# Designing a minibinder against a DUF1993 domain-containing protein

The target is a bacterial DUF1993 domain-containing protein.

Target sequence: MQLTMHQAAVPPLRRTLTNLIGVLAKAQAHAESQGLDPAVLLGSRLYPDMFPLTRQVQIAADIARRGVARLAGVEAAAVADDETSFEQLIVRLRNAIGELDGYSPEQLEGSAGRQVTVPVGRGQTITMEGWPFLSSFVLPNVYFHVTTAYGILRHNGVVLGKRDYLGEP

Starting binder sequence: MSEAEEWEEAKDEFVDLAYDYEERMGGYWDFADQDDARIRRDLREAGSQFKSVSQLRRYVRKLERELDEDDRRRR

Predicted complex (target, then binder):
Amino acid sequence: MQLTMHQAAVPPLRRTLTNLIGVLAKAQAHAESQGLDPAVLLGSRLYPDMFPLTRQVQIAADIARRGVARLAGVEAAAVADDETSFEQLIVRLRNAIGELDGYSPEQLEGSAGRQVTVPVGRGQTITMEGWPFLSSFVLPNVYFHVTTAYGILRHNGVVLGKRDYLGEP
Amino acid sequence: MSEAEEWEEAKDEFVDLAYDYEERMGGYWDFADQDDARIRRDLREAGSQFKSVSQLRRYVRKLERELDEDDRRRR
């Protein structure tokens, strides 16, 4: 059995973003059924100083996109953070999935040992090899934000279970 | 001091402390899309989400305590 960097990066990220689309679709249906203004859910946070739902989704998509781009040695295009609806967030996720699907195994070949520079604020950077970058930064960080989005919605009464997050086997 | 001035002062303090806390405790995050000015704007918006200036000030003191405890552990 042999695992490639492409197999380690693209299928897992594609899957978690795809499942997040389903979570958001359920949130949209919930708002409609309850007569809730969708903006209430989109602006909801677990606590005042935590990012709202919209930002959690935007960040998850961007980390996934830029993470794979950095492994491939290319730059991901900037995307404006201007969504104001569930439908627009779902489009953002579909576009991110489309970008991930555009990478071939060859583009990620050799990336496990490639040096990746990651900005960490205040004009500072760190460097790390591609495998630790994927396994210890990109994947956990995407899961963190997807799970936080799930938690915001669950906290607001959207009926969600672990299967919505993990997807079907 | 007016209520508006109290809010601005509390938010200024919150932004500084929350930024320091996230830098120490948040681990690596991708700042490629979020320069220092963007991060501070997001934190200031978060500060505005508190229900009252009193709630915000209580949270600021909690952040101060956590940072002070962290300083002691690092010595």
């Amino acid at each position: 059995m042999q695992l490639t960097m492409h197999q380690a990066a693209v299928p897992p990220l594609r899957r978690t973003l795809t499942n997040l689309i389903g979570v958001l679709a359920k949130a949209q249906a919930h708002a409609e059924s309850q007569g809730l203004d969708p903006a209430v859910l989109l602006g909801s946070r677990l606590y005042p100083d935590m990012f709202p739902l919209t930002r959690q989704v935007q960040i998850a998509a961007d980390i996934a996109r830029r993470g794979v781009a950095r492994l491939a040695g290319v730059e991901a295009a900037a995307v404006a953070d201007d969504e104001t609806s569930f439908e627009q967030l779902i489009v953002r996720l579909r576009n991110a999935i489309g970008e991930l699907d555009g990478y071939s195994p060859e583009q990620l070949e050799g990336s496990a040992g490639r040096q990746v520079t990651v900005p960490v604020g205040r004009g500072q950077t760190i460097t790390m090899e591609g495998w630790p970058f994927l396994s210890s930064f990109v994947l956990p960080n995407v899961y963190f934000h997807v799970t936080t989005a799930y938690g915001i919605l669950r906290h607001n009464g959207v009926v969600l279970g672990k299967r919505d997050y993990l997807g079907e086997p | 001091m007016s209520e508006a001035e109290e809010w601005e002062e509390a938010k200024d303090e919150f932004v500084d402390l929350a930024y320091d806390y996230e830098e120490r405790m948040g681990g690596y995050w991708d700042f490629a899309d979020q320069d220092d000015a963007r991060i501070r704007r997001d934190l200031r918006e978060a500060g505005s989400q508190f229900k009252s200036v009193s709630q915000l000030r209580r949270y600021v003191r909690k952040l101060e305590r956590e940072l002070d405890e962290d300083d002691r552990r690092r010595r």

All structures and binding outcomes described here are computed predictions, and none has been measured in an experiment.

1. E23D shortens Glu23, a residue in the binder's first helix that lies against target Arg122 and forms a salt bridge with it. The mutant ranks about level with the starting design, which remains the parent sequence, the best design so far and the basis for the next change. Asp23 only grazes Arg122, probably because its shorter side chain has less reach, so this salt bridge appears dispensable.

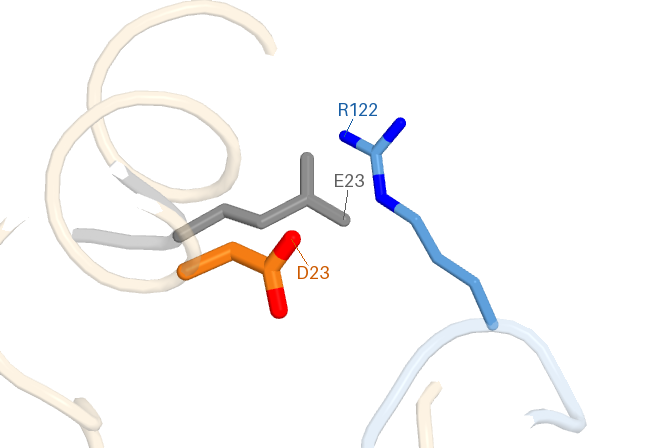
E23D is shown with the old side chain in gray, the new one in orange and target Arg122 in blue. Dashes in these pictures mark polar contacts in a single prediction; the text follows the consensus of the predictions, so the two can differ.

2. E23F, Y28N and Y59H are made together. Beforehand, Glu23 pairs with target Arg122, loop residue Tyr28 touches target Ile126, and Tyr59 in the third helix contacts target Tyr47 and hydrogen-bonds to Asp49. This mutant ranks higher and becomes the parent sequence. Phe23 rests against target Arg122 and Gln124, while His59 keeps the hydrogen bond. Asn28 has no steady partner, but binder Trp29 takes over at Ile126. The new aromatic packing may help, although no single change can be credited.

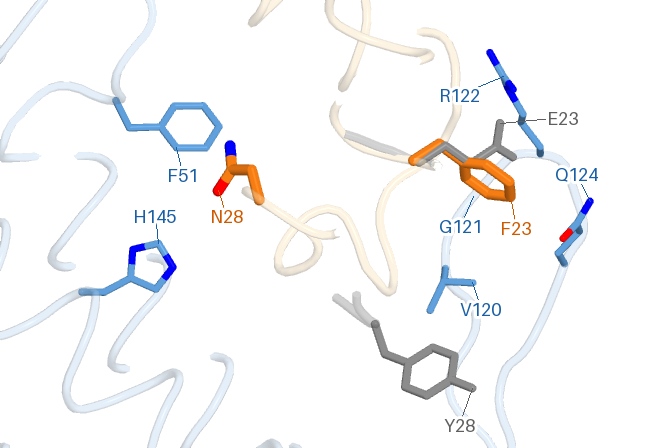
Y28N and E23F are shown near target Phe51, Val120, Arg122 and Gln124, with the old binder laid onto the new pose.

3. F50M replaces a binder loop phenylalanine that sits against target Tyr47, Pro48 and Asp49. The result ranks lower and is set aside. Met50 still reaches Tyr47 and Pro48 but loses Asp49, and a new backbone hydrogen bond between binder Asp33 and target Arg66 does not compensate. A flexible chain probably covers this target loop less well than a flat ring.

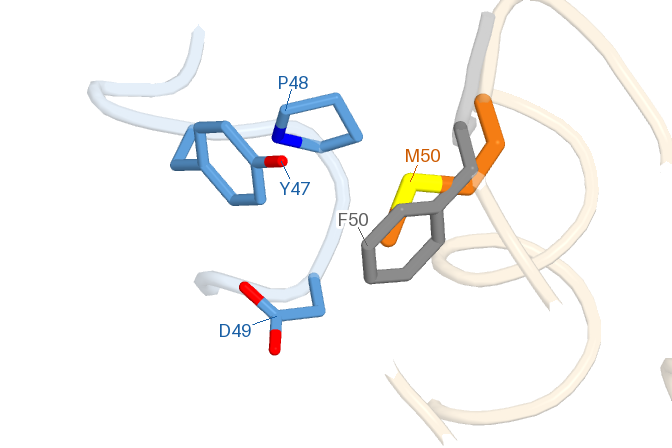
F50M is shown beside target Tyr47, Pro48 and Asp49.

4. D36E and D42S alter the binder's second helix, where Asp36 grazes target Arg122 and Asp42 touches target Phe51 while forming a salt bridge with Arg55. The pair ranks far lower than the parent sequence, and the binder can no longer be placed reliably on the target. Losing the acid beside Arg55 is a plausible cause, but the two effects cannot be separated.

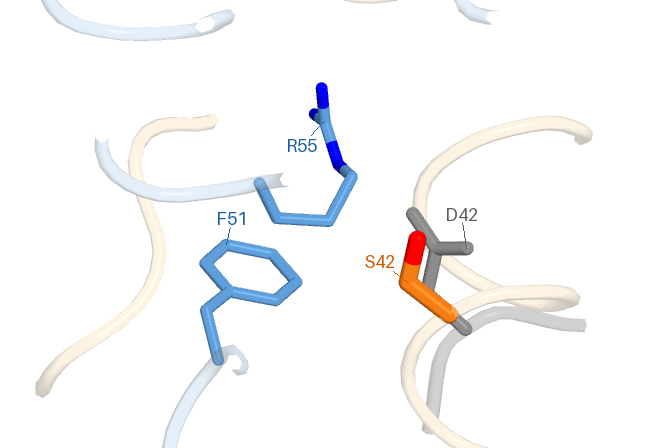
D42S is shown with target Phe51 and Arg55.

5. F31L replaces a loop residue touching target Phe51, and A46M enlarges a second-helix residue touching target Asp49. The mutant ranks higher, and both changes are carried forward. Leu31 makes no steady contact, and binder Asp33 loses a backbone hydrogen bond to target Pro119, but Met46 reaches both Asp49 and Phe51. Methionine may therefore take over the nonpolar contact with Phe51, though neither change is tested alone.

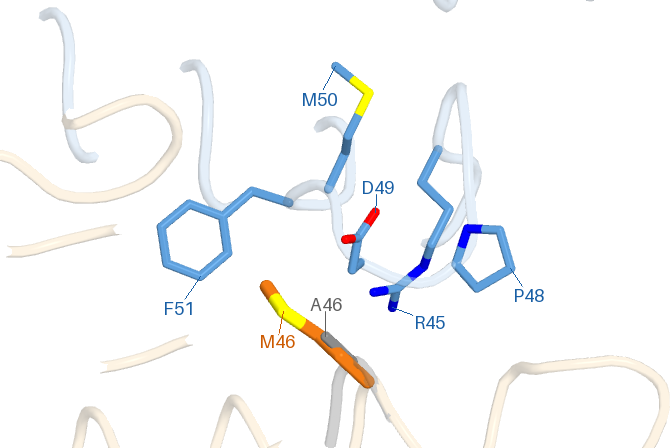
A46M is shown among target Arg45, Pro48, Asp49, Met50 and Phe51.

6. F14K and M46R put positive charges in the first and second helices. Both old residues contact target Asp49, and Met46 also meets target Phe51. This combination ranks far lower and yields no dependable model of the complex. Although Asp49 is acidic, the patch around it seems to prefer nonpolar cover, perhaps because partly burying two charged groups costs more than ion pairing returns.

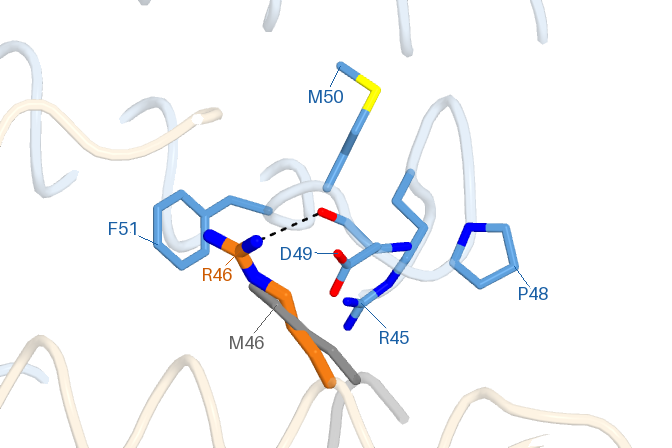
M46R is shown near target Arg45 and the loop from Pro48 to Phe51.

7. A18F adds a ring at a first-helix position with no steady target contact. The ranking is essentially unchanged, and the parent sequence keeps Ala18. Phe18 reaches target Asp49, while binder Arg40 comes close to target Arg122. Repulsion between those arginines might offset the extra packing.

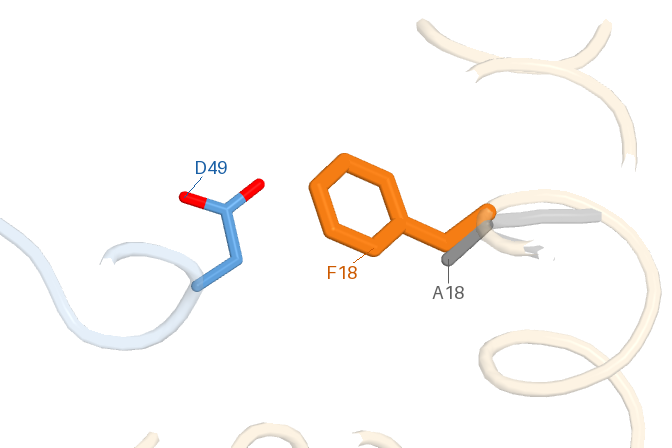
A18F is shown beside target Asp49.

8. N28I places a branched hydrocarbon in the binder loop, where Asn28 now touches target Phe51. The mutant ranks alongside the parent sequence and is not adopted. Ile28 meets target Val120 and Ile126 instead. Elsewhere, binder Asp33 regains its backbone bond to target Pro119 but loses a salt bridge to Arg66, suggesting an exchange of contacts with little net benefit.

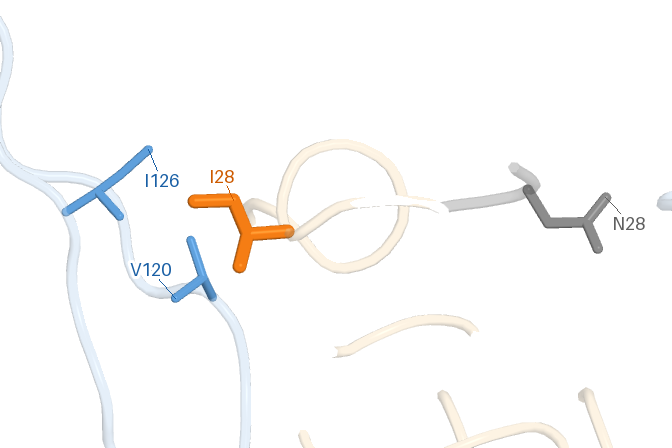
N28I is shown with target Val120 and Ile126, with the old binder superimposed on the new pose.

9. D42E lengthens a second-helix acid that at this stage only brushes target Phe51 and Arg55. It ranks neither higher nor lower, so Asp42 stays. Glu42 lies against Phe51 and forms a salt bridge with Arg55. These added contacts bring no evident advantage, possibly because a longer side chain costs more to hold in place.

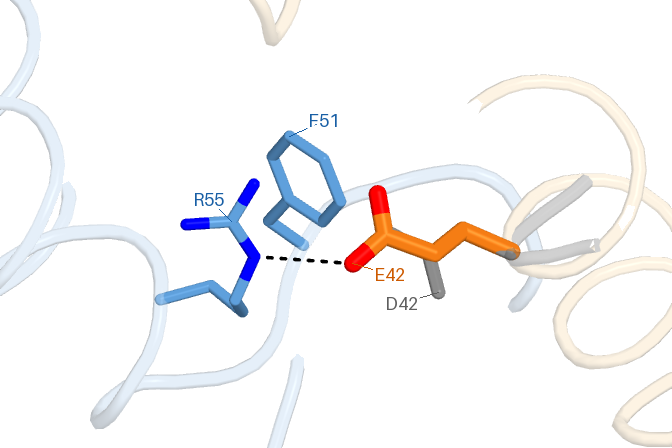
D42E is shown next to target Phe51 and Arg55.

10. F23W enlarges the first-helix ring that contacts target Gly121, Arg122 and Gln124. The mutant holds about the same rank, and Phe23 is retained. Trp23 keeps those partners and adds target Val120. Phenylalanine apparently already supplies most of the useful packing here.

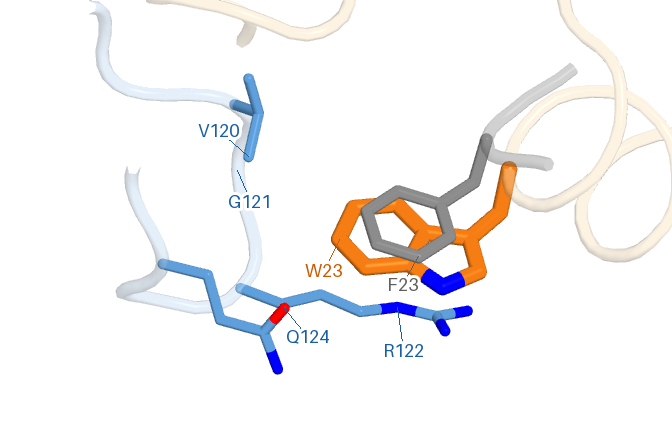
F23W is shown against target Val120, Gly121, Arg122 and Gln124.

11. R38Q removes a charge from the second helix, where Arg38 forms a salt bridge with target Asp81 but also lies near target Arg55. The ranking hardly moves, leaving the parent sequence as it is. Gln38 has no steady partner, while binder Asp33 and Asp42 gain contacts with target Arg66 and Phe51, respectively. Removing an attraction and a repulsion together may roughly balance out.

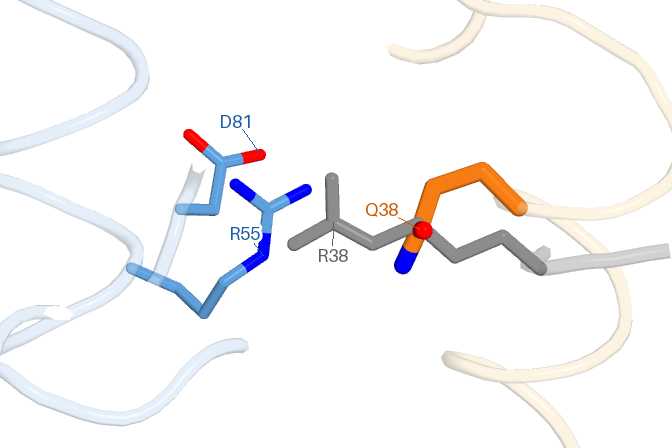
R38Q is shown with target Arg55 and Asp81.

12. G27H and F50D change two binder loops. Gly27 has no steady target contact, whereas Phe50 covers target Tyr47, Pro48 and Asp49. The mutant ranks far lower, and its placement on the target is uncertain. Replacing the ring with an acid beside Asp49 would be expected to sacrifice packing and add repulsion, although losing the flexibility of glycine may also matter.

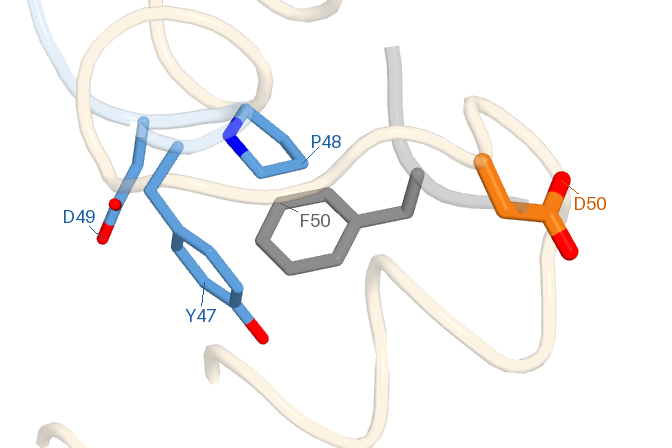
F50D is shown near target Tyr47, Pro48 and Asp49, with the mutant laid onto the earlier design's pose.

13. G27N, A32M and F50Y all fall in binder loops. Gly27 lacks a steady partner, Ala32 grazes target Arg66 and Pro119, and Phe50 covers target Tyr47 through Asp49. Together they rank lower and are discarded. Asn27 finds no partner, while Met32 gains nonpolar contacts with target Val118, Val120, Ile126 and Phe137. Tyr50, however, retains only Pro48, and binder His59 loses its packing against Asp49. A poor fit for the added hydroxyl would agree with the other results at position 50, but it is not isolated here.

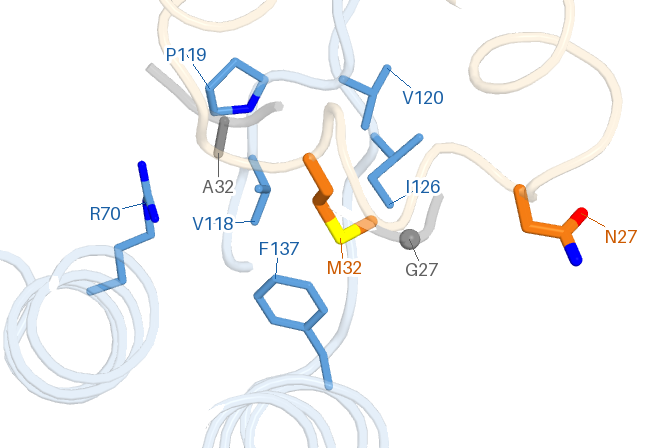
A32M and G27N are shown with target Arg70, Val118, Pro119, Val120, Ile126 and Phe137.

14. D20I, F23W and L31S are combined. In the first helix, Asp20 forms a salt bridge with target Arg122, and Phe23 touches target Gly121, Arg122 and Gln124; loop residue Leu31 has no steady contact. This mutant ranks lower than the parent sequence. Ile20 and Ser31 make no lasting contacts, and Trp23 misses Gln124. Binder Tyr19 gains a hydrogen bond to Arg122, but binder Asp33 loses its salt bridge to target Arg70. Since F23W alone is tolerated, the other changes or the combination are likelier causes, perhaps through the lost ion pairs.

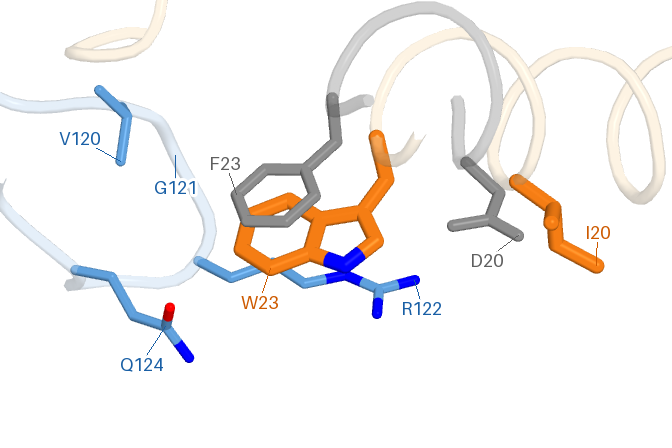
F23W and D20I are shown beside target Val120, Gly121, Arg122 and Gln124.

15. F23W is paired with M46L. Phe23 lies against target Gly121, Arg122 and Gln124, and Met46 against target Asp49 and Phe51. The pair ranks far lower, with no reliable bound arrangement to inspect. Because F23W alone makes little difference, suspicion falls on Leu46, at least in this combination. Branched leucine may fit poorly in a space that accepts either small alanine or flexible methionine.

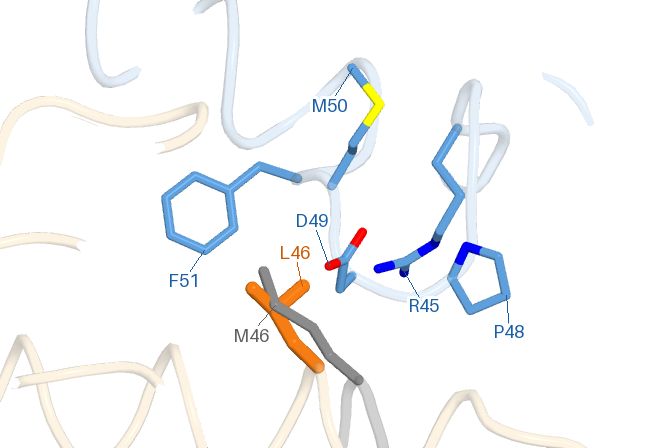
M46L is shown among target Arg45, Pro48, Asp49, Met50 and Phe51.

16. D33S, D42I and Q49F remove two acids and an amide. Loop residue Asp33 forms salt bridges with target Arg66 and Arg70. In the second helix, Asp42 brushes target Phe51 and Arg55, and Gln49 rests against target Arg45 and Pro48. The mutant ranks far lower and is dropped. Ile42 contacts Phe51 and Phe49 keeps the glutamine's partners, but Ser33 merely grazes target Pro119. Lost charge pairing with Arg66 and Arg70 is a reasonable explanation, though any of the three changes could contribute.

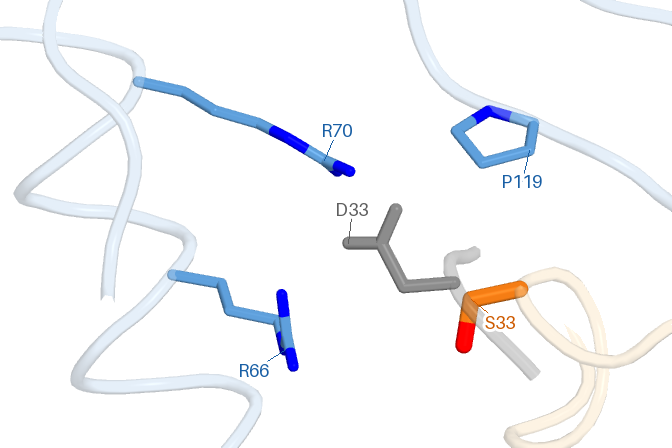
D33S is shown with target Arg66, Arg70 and Pro119.

17. Y19D puts an acid in place of a first-helix tyrosine that leans against target Arg122. This single change ranks far higher and enters the parent sequence. Asp19 forms a salt bridge with Arg122, and the binder's loop contacts also shift. Binder Asp30 gains a salt bridge to target Arg70 and backbone hydrogen bonds to target Arg66 and Pro119, while binder Asp33 gives up its packing against Arg66 and its bridge to Arg70. The benefit probably reflects both the local charge match and this rearrangement.

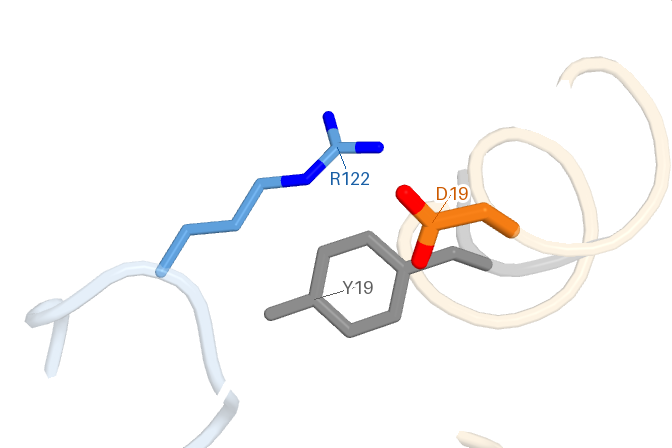
Y19D is shown beside target Arg122.

18. D33P and Q34E alter neighboring loop residues. Asp33 now sits near the like charges of target Asp62 and Asp81, and Gln34 only skims target Arg55. The mutant ranks about even with the parent sequence and is not kept. Neither new residue has a steady contact, although binder Phe23 regains target Gln124. Position 33 seems to matter little once binder Asp30 serves the target's arginines.

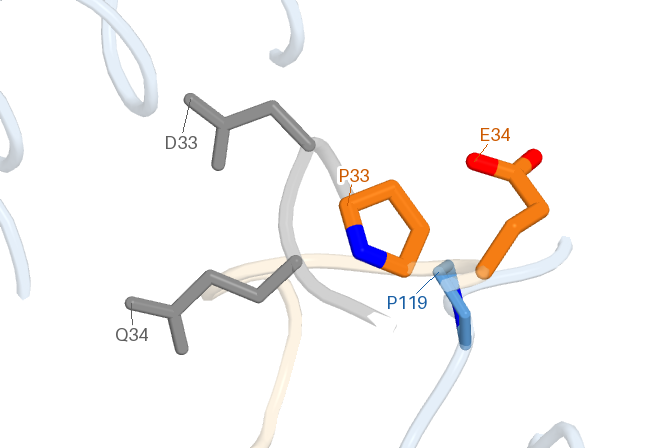
D33P and Q34E are shown near target Pro119, with the old binder laid onto the new pose.

The best design overall is mutant 17, which carries Y19D, E23F, Y28N, F31L, A46M and Y59H. It ranks far higher than the starting design, and its interface is predicted with confidence.

Final binder sequence: MSEAEEWEEAKDEFVDLADDYEFRMGGNWDLADQDDARIRRDLREMGSQFKSVSQLRRHVRKLERELDEDDRRRR

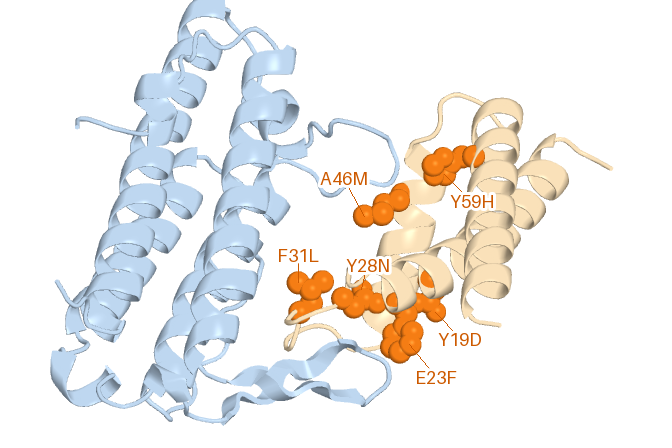
The whole final complex is shown with the target in pale blue, the binder in pale orange and side chains that differ from the start as orange spheres.

Against this target, the predictions favor acids facing its arginines: binder Asp19 and Asp20 at target Arg122, and binder Asp30 at target Arg66 and Arg70, with a backbone bond to Pro119. Nonpolar packing accompanies these pairs. An aromatic residue at binder position 23 covers target Gly121 and Arg122, binder Trp29 meets target Val120, Ile126 and Phe137, and binder Leu31 touches target Ile59.

Along the target loop from Arg45 to Phe51, the predictions favor uncharged, closely fitting side chains, especially binder Phe50 and Met46, supported by Phe14, Gln49 and the hydrogen bond from His59. They argue against replacing Phe50 and, on the less direct evidence of combined changes, against positive charges at binder positions 14 and 46, leucine at 46, or removing the acids at 20 and 42. Extra contacts alone, as at positions 18, 23 and 42, need not improve predicted binding.